Sequence variants of a minibinder against a cyanobacterial sigma-70 region 4 protein

The target is an RNA polymerase sigma-70 region 4 domain-containing protein from Cyanobacteriota.

Target sequence: MLPDEVVAVECLKGDLRALLEQLPELQGQVMRMRYGIEDGEPMSLTAIGRHLGISRDRVRNLERDGLANLRRRREAVQAYVAS

Starting binder sequence: SDEEIDEDIIFIKLLIFIIEFQILKIKGEASEEIFEKLVKKFKKSLKDHGVDTKKAEEQFKKLKKRLKQ

Modelled complex:
Amino acid sequence: MLPDEVVAVECLKGDLRALLEQLPELQGQVMRMRYGIEDGEPMSLTAIGRHLGISRDRVRNLERDGLANLRRRREAVQAYVAS
Amino acid sequence: SDEEIDEDIIFIKLLIFIIEFQILKIKGEASEEIFEKLVKKFKKSLKDHGVDTKKAEEQFKKLKKRLKQ
Repeated sequence: MLPDEVVAVECLKGDLRALLEQLPELQGQVMRMRYGIEDGEPMSLTAIGRHLGISRDRVRNLERDGLANLRRRREAVQAYVAS
Repeated sequence: SDEEIDEDIIFIKLLIFIIEFQILKIKGEASEEIFEKLVKKFKKSLKDHGVDTKKAEEQFKKLKKRLKQ
């Protein structure tokens, strides 16, 4: 295992977390739960709604808004995926 | 639009897939068998999100070639 590979993976994880932290607080919470980013399994819209005390439709809209915000912010990570 | 949202969903799930596979490479546990298992998991995750898995297949072909190096 090369040290450069370990650093690259840790940087990529950190970049993803940093992008989510730039979102409005509720959007960021929904995104982390929906995609299992912290250390859980991805949650359904219904489960997230139950956890946050909001409707499933509200959760869906928050996810959509969060994805749109991430699209505007994902310069370096997108280059890695697209190459 | 719905197409842009699908692309956004594919992007973030692909990033998570890359992170998971690279961790396995660091542990010395990566193999073609494990890669294909993760591809199945990724495709199931896209279907659960309501996204057509065909949209991701071109990206998987490129990624598979790169990750085997």

All structures and binding effects described here are computed predictions, however plausible, and none has been measured.

Variant 1 applies F11N/R66Q to the starting binder, the initial baseline. F11, in helix 1, lies against target R74, V77 and Q78, while R66, in helix 3, grazes target V81 and S83. The predicted affinity trails that of the baseline. No reliable bound structure emerges; losing the aromatic ring is a plausible cause, although the mutations are not separated.

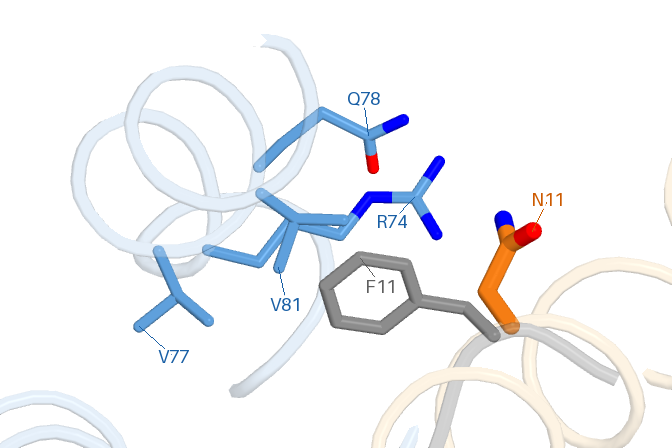
F11N beside target R74, V77, Q78 and V81, with the old side chain gray, the new one orange and target residues blue. These views use one predicted model apiece and draw its polar contacts as dashes; the discussion ignores those that don't recur across predictions.

Variant 2 carries Q22M, at a helix 1 position resting on target V9. Engineered into the baseline, the mutation is predicted to tighten binding. Methionine keeps the valine contact, probably suiting it better than a polar amide does, and binder K25 gains a salt bridge to target E5. Q22M is carried forward.

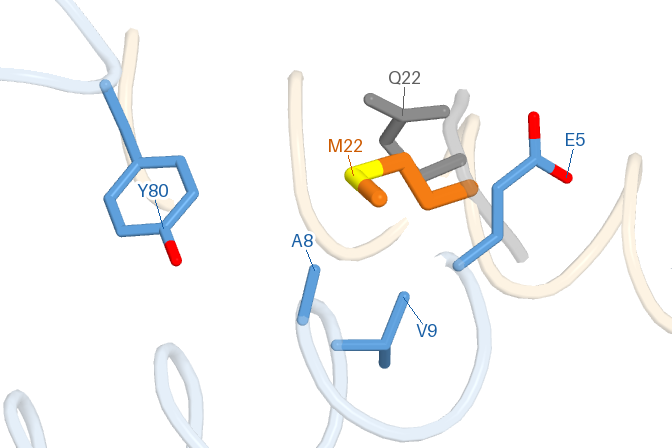
Q22M with target E5, A8, V9 and Y80.

Variant 3 is E7I/R66V. E7, in helix 1, only brushes target R74, and R66 now hydrogen-bonds to target S83. Modelling estimates that the pair greatly diminishes binding. The binder cannot be placed with confidence, and these modest polar contacts do not readily explain so large a loss.

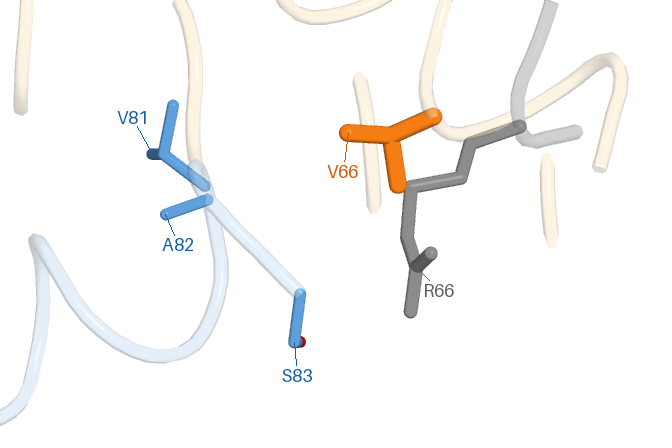
R66V near target V81, A82 and S83.

Variant 4, D8W/I12S, alters helix 1, where D8 touches target L67 and forms salt bridges with R71 and R74, and I12 meets target Y35. The mutations are expected to compromise affinity severely. The bound arrangement is uncertain, but removing both a complementary charge and a hydrophobic contact is the likely cost.

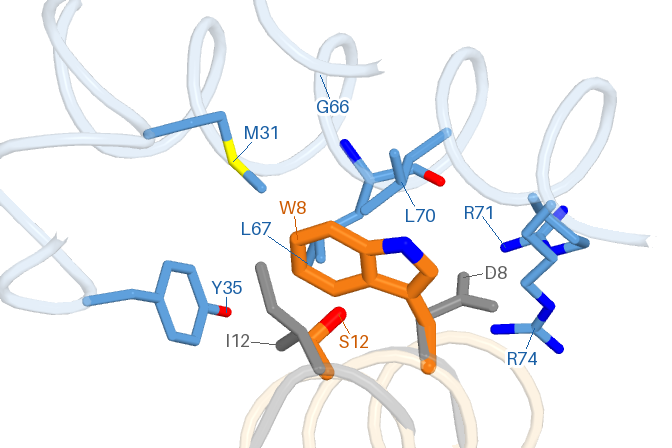
D8W/I12S overlaid on the baseline pose, with target Y35, L67, R71 and R74.

Variant 5 combines I16L/K27R/H49S. In helix 1, I16 contacts target Y35 and I37, and K27 has no consistent partner. H49, in helix 2, hydrogen-bonds to target R34, Y35 and E63. Introduced into the binder, the set gives a predicted affinity that is much reduced. No dependable complex results. Serine may be too short to replace histidine, though the other mutations could contribute.

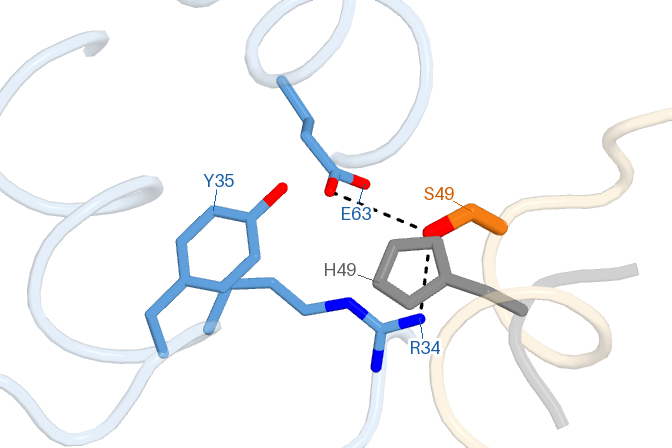
H49S with target R34, Y35 and E63.

Variant 6 makes S45R in helix 2, where serine has no lasting target contact. The computed affinity conferred by S45R falls far below that of the baseline. Without a reliable structure, the contacts do not explain why arginine is costly in this background.

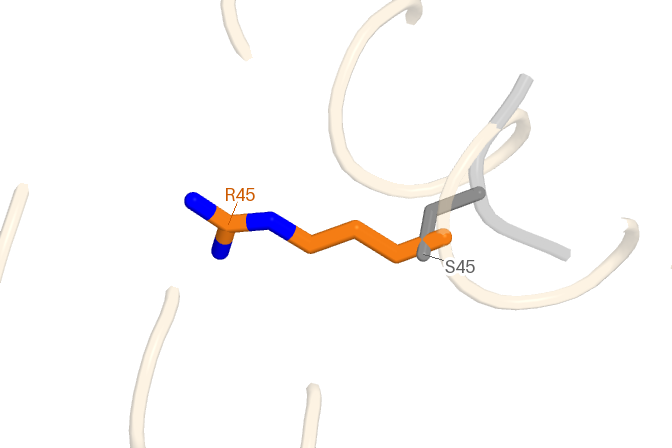
S45R, with no target residue near enough to be drawn.

Variant 7 is I12E/L15A/I26V, all in helix 1. I12 meets target Y35, L15 lies among target L12, L16, V77 and V81, and I26 covers target V6 and V9. Built into the baseline, the mutations are predicted to loosen binding sharply. The binder's placement is unresolved; adding a charge to its nonpolar face while shortening two side chains probably undermines packing.

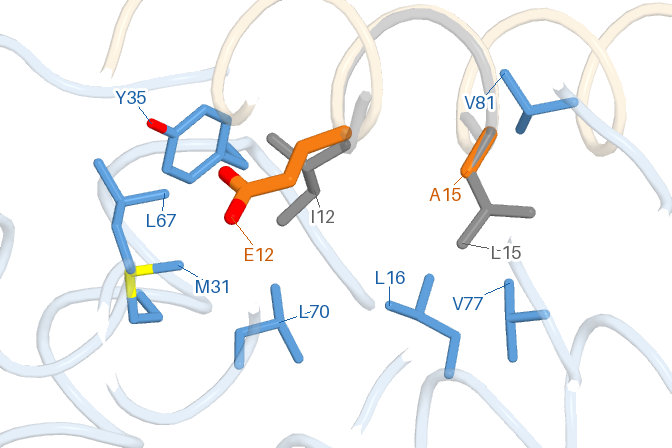
I12E/L15A overlaid on the baseline pose, with target L16, Y35, L70, V77 and V81.

Variant 8 pairs K13Y/S45R. Binder K13, in helix 1, leans on target Y35, whereas S45 lacks a steady partner. Modelling estimates that the pair boosts binding greatly. Y13 contacts target Y35 and P42, and R45 touches the same proline and forms a salt bridge with target E41. Binder I9 gains target Y35, while binder L15 loses target L12 and L16. Because S45R alone is harmful, the new ring may help seat the arginine against this target loop, although K13Y is not tested alone. Both mutations join the baseline.

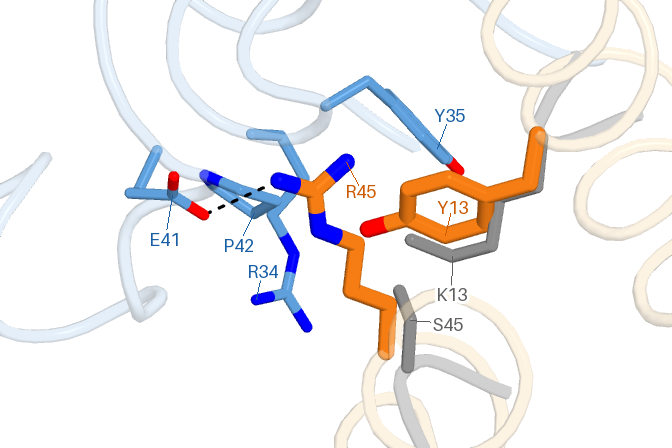
K13Y/S45R with target R34, Y35, E41 and P42.

Variant 9, I26R, replaces an isoleucine lying against target E5, V6 and V9. The mutation is expected to compromise affinity heavily. Arginine instead reaches target M1 and pairs with target E10, while binder L14 and L15 lose target V81. The salt bridge apparently cannot repay the lost hydrophobic packing.

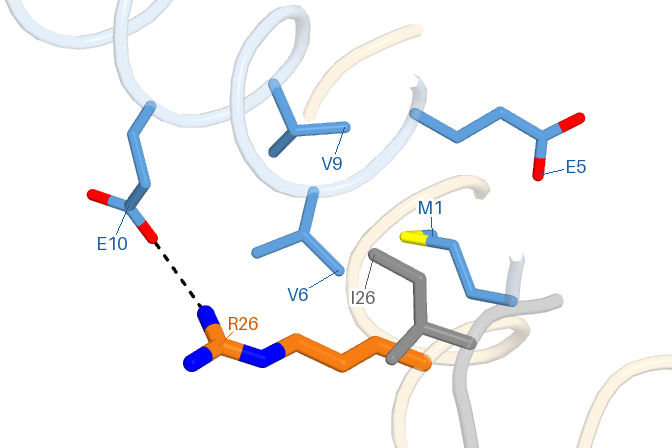
I26R with target M1, E5, V6, V9 and E10.

Variant 10 places I9K/Y13F/I23E in helix 1. I9 touches target Y35, Y13 spans target Y35 and P42, and I23 skims target V9. Introduced together, they give a predicted affinity that is improved. K9 contacts target Y35 and L67, F13 keeps the tyrosine's partners, and E23 forms a salt bridge with target K13. Binder H49 trades hydrogen bonds to target Y35 and E63 for one to the R34 backbone, and binder R66 gains one to the backbone of target A82. The new charge pair may contribute, but no mutation is isolated. All three are carried forward.

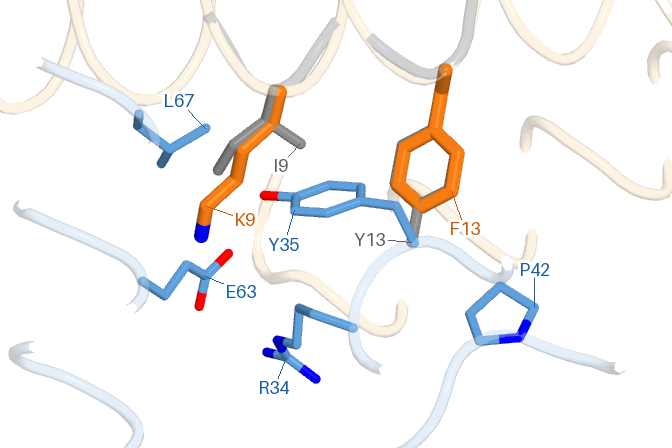
I9K/Y13F with target R34, Y35, P42, E63 and L67.

Variant 11 is E4F/I12W. E4, early in helix 1, rests on target R71, and I12 contacts target Y35 and L70. The computed affinity trails that of the baseline. F4 retains target R71, while W12 leaves target Y35 and meets L16, L19, L70, R74 and V77. Binder D8 loses its packing against target R71, and binder K9 approaches the like-charged target R34, suggesting that the added bulk shifts the helix.

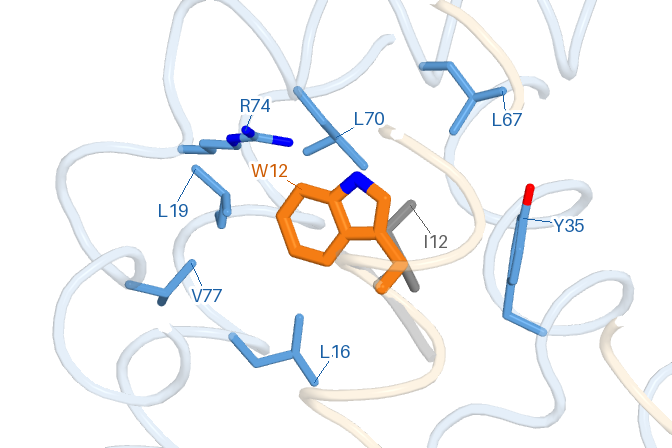
I12W with target L16, L19, Y35, L70, R74 and V77.

Variant 12 carries F11Y/I26W. F11 lies against target R74, V77, Q78 and V81, and I26 against target E5, V6 and V9. Engineered into the baseline, the pair is predicted to loosen binding greatly. Y11 keeps only target R74 and W26 only target V6, while binder L14, L15 and I18 all lose target V81. Either larger side chain could be holding the helix away from the surface.

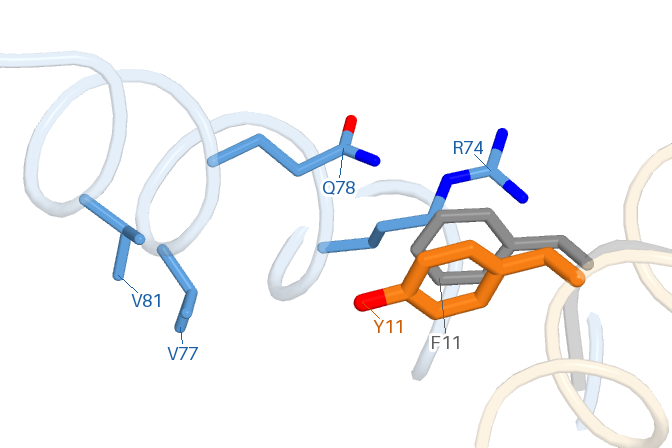
F11Y with target R74, V77, Q78 and V81.

Variant 13 makes I19M/K25A in helix 1. I19 touches target L12 and K13, and K25 pairs with target E5. Modelling estimates that the mutations diminish binding. M19 keeps both partners and adds target L16, but A25 merely grazes target M1. The missing salt bridge is a likely cause, though methionine's flexibility may also matter.

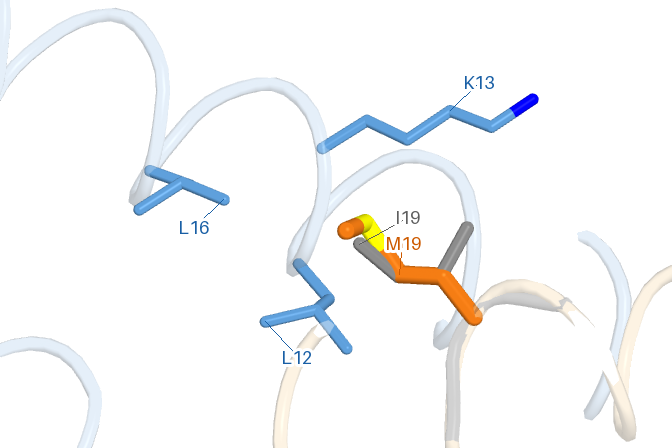
I19M with target L12, K13 and L16.

Variant 14, D8M, replaces the aspartate that touches target L67 and bridges target R71 and R74. The mutation is expected to compromise affinity. Methionine lies against target L67, L70, R71 and R74 but cannot form salt bridges, suggesting that charge is worth more here than broader packing.

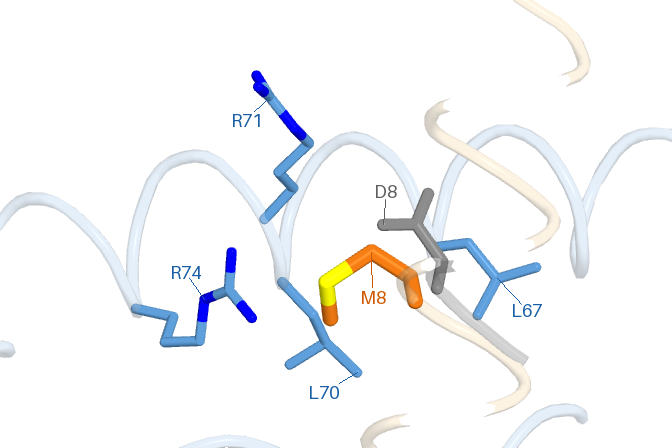
D8M with target L67, L70, R71 and R74.

Variant 15 is I12L, at the position contacting target Y35 and L70. Introduced into the binder, it gives a predicted affinity that is roughly conserved. Leucine keeps only target Y35, yet its similar size and hydrophobicity seem sufficient. The baseline retains isoleucine.

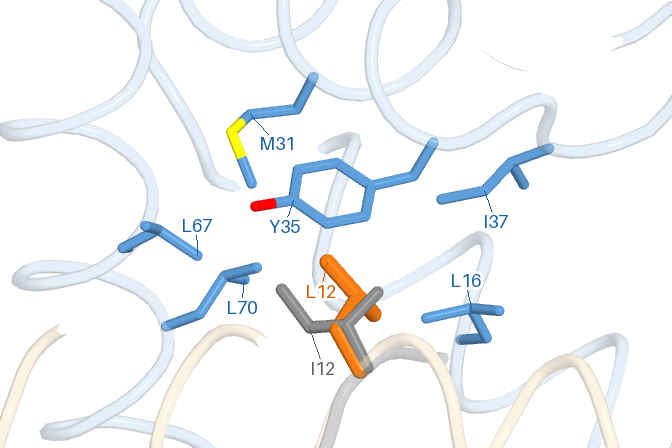
I12L with target M31, Y35, I37, L67 and L70.

Variant 16 combines F13W/E23K. F13 rests on target Y35 and P42, and E23 pairs with target K13. The computed affinity falls short of the baseline's. W13 keeps both ring contacts, but K23 puts a positive charge beside target K13, and binder H49 loses its hydrogen bond to the target R34 backbone. Repulsion is a plausible cause, with the larger ring possibly contributing.

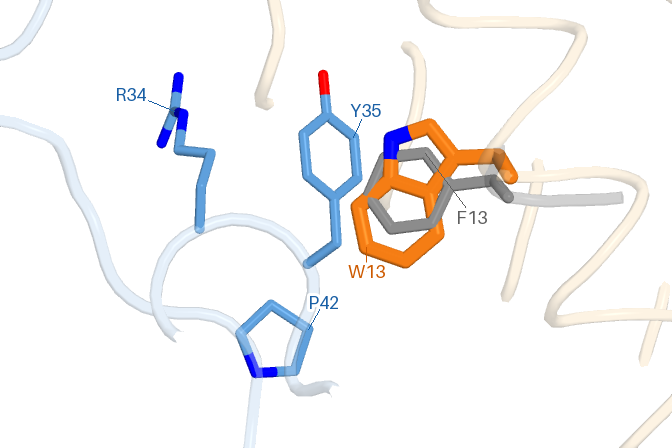
F13W with target R34, Y35 and P42.

The best design overall is variant 10, which carries I9K/K13F/Q22M/I23E/S45R relative to the start and is predicted to bind far more tightly than the starting binder.

Final sequence: SDEEIDEDKIFIFLLIFIIEFMELKIKGEASEEIFEKLVKKFKKRLKDHGVDTKKAEEQFKKLKKRLKQ

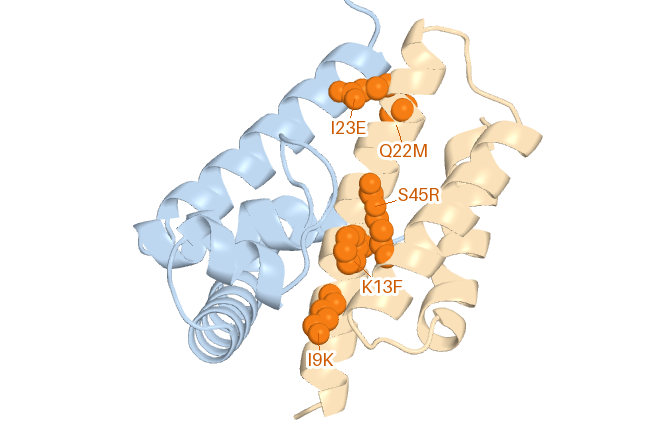
The final complex, with the target pale blue, the binder pale orange and side chains that differ from the start as orange spheres.

The predictions favor a binder whose first helix presents a closely fitted hydrophobic face. This means phenylalanine at 11 against target V77 and V81, isoleucine or leucine at 12 against target Y35, and methionine at 22 and isoleucine at 26 over target V9. Binder L14, L15, I16, I18 and I19 complete the face, although none is tested alone. Phenylalanine or tyrosine at 13, together with arginine at 45, suits target Y35, E41 and P42.

Around this face, the predictions favor complementary charges: D8 for target R71 and R74, E23 for target K13, and K25 for target E5, with binder H49 and R66 hydrogen-bonding to the target backbone. They disfavor removing the charge at 8, arginine at 26, and arginine at 45 while lysine remains at 13. Combined mutations also argue, less directly, against polar side chains at 11 or 12, tryptophan at 12 or 26, and a positive charge at 23.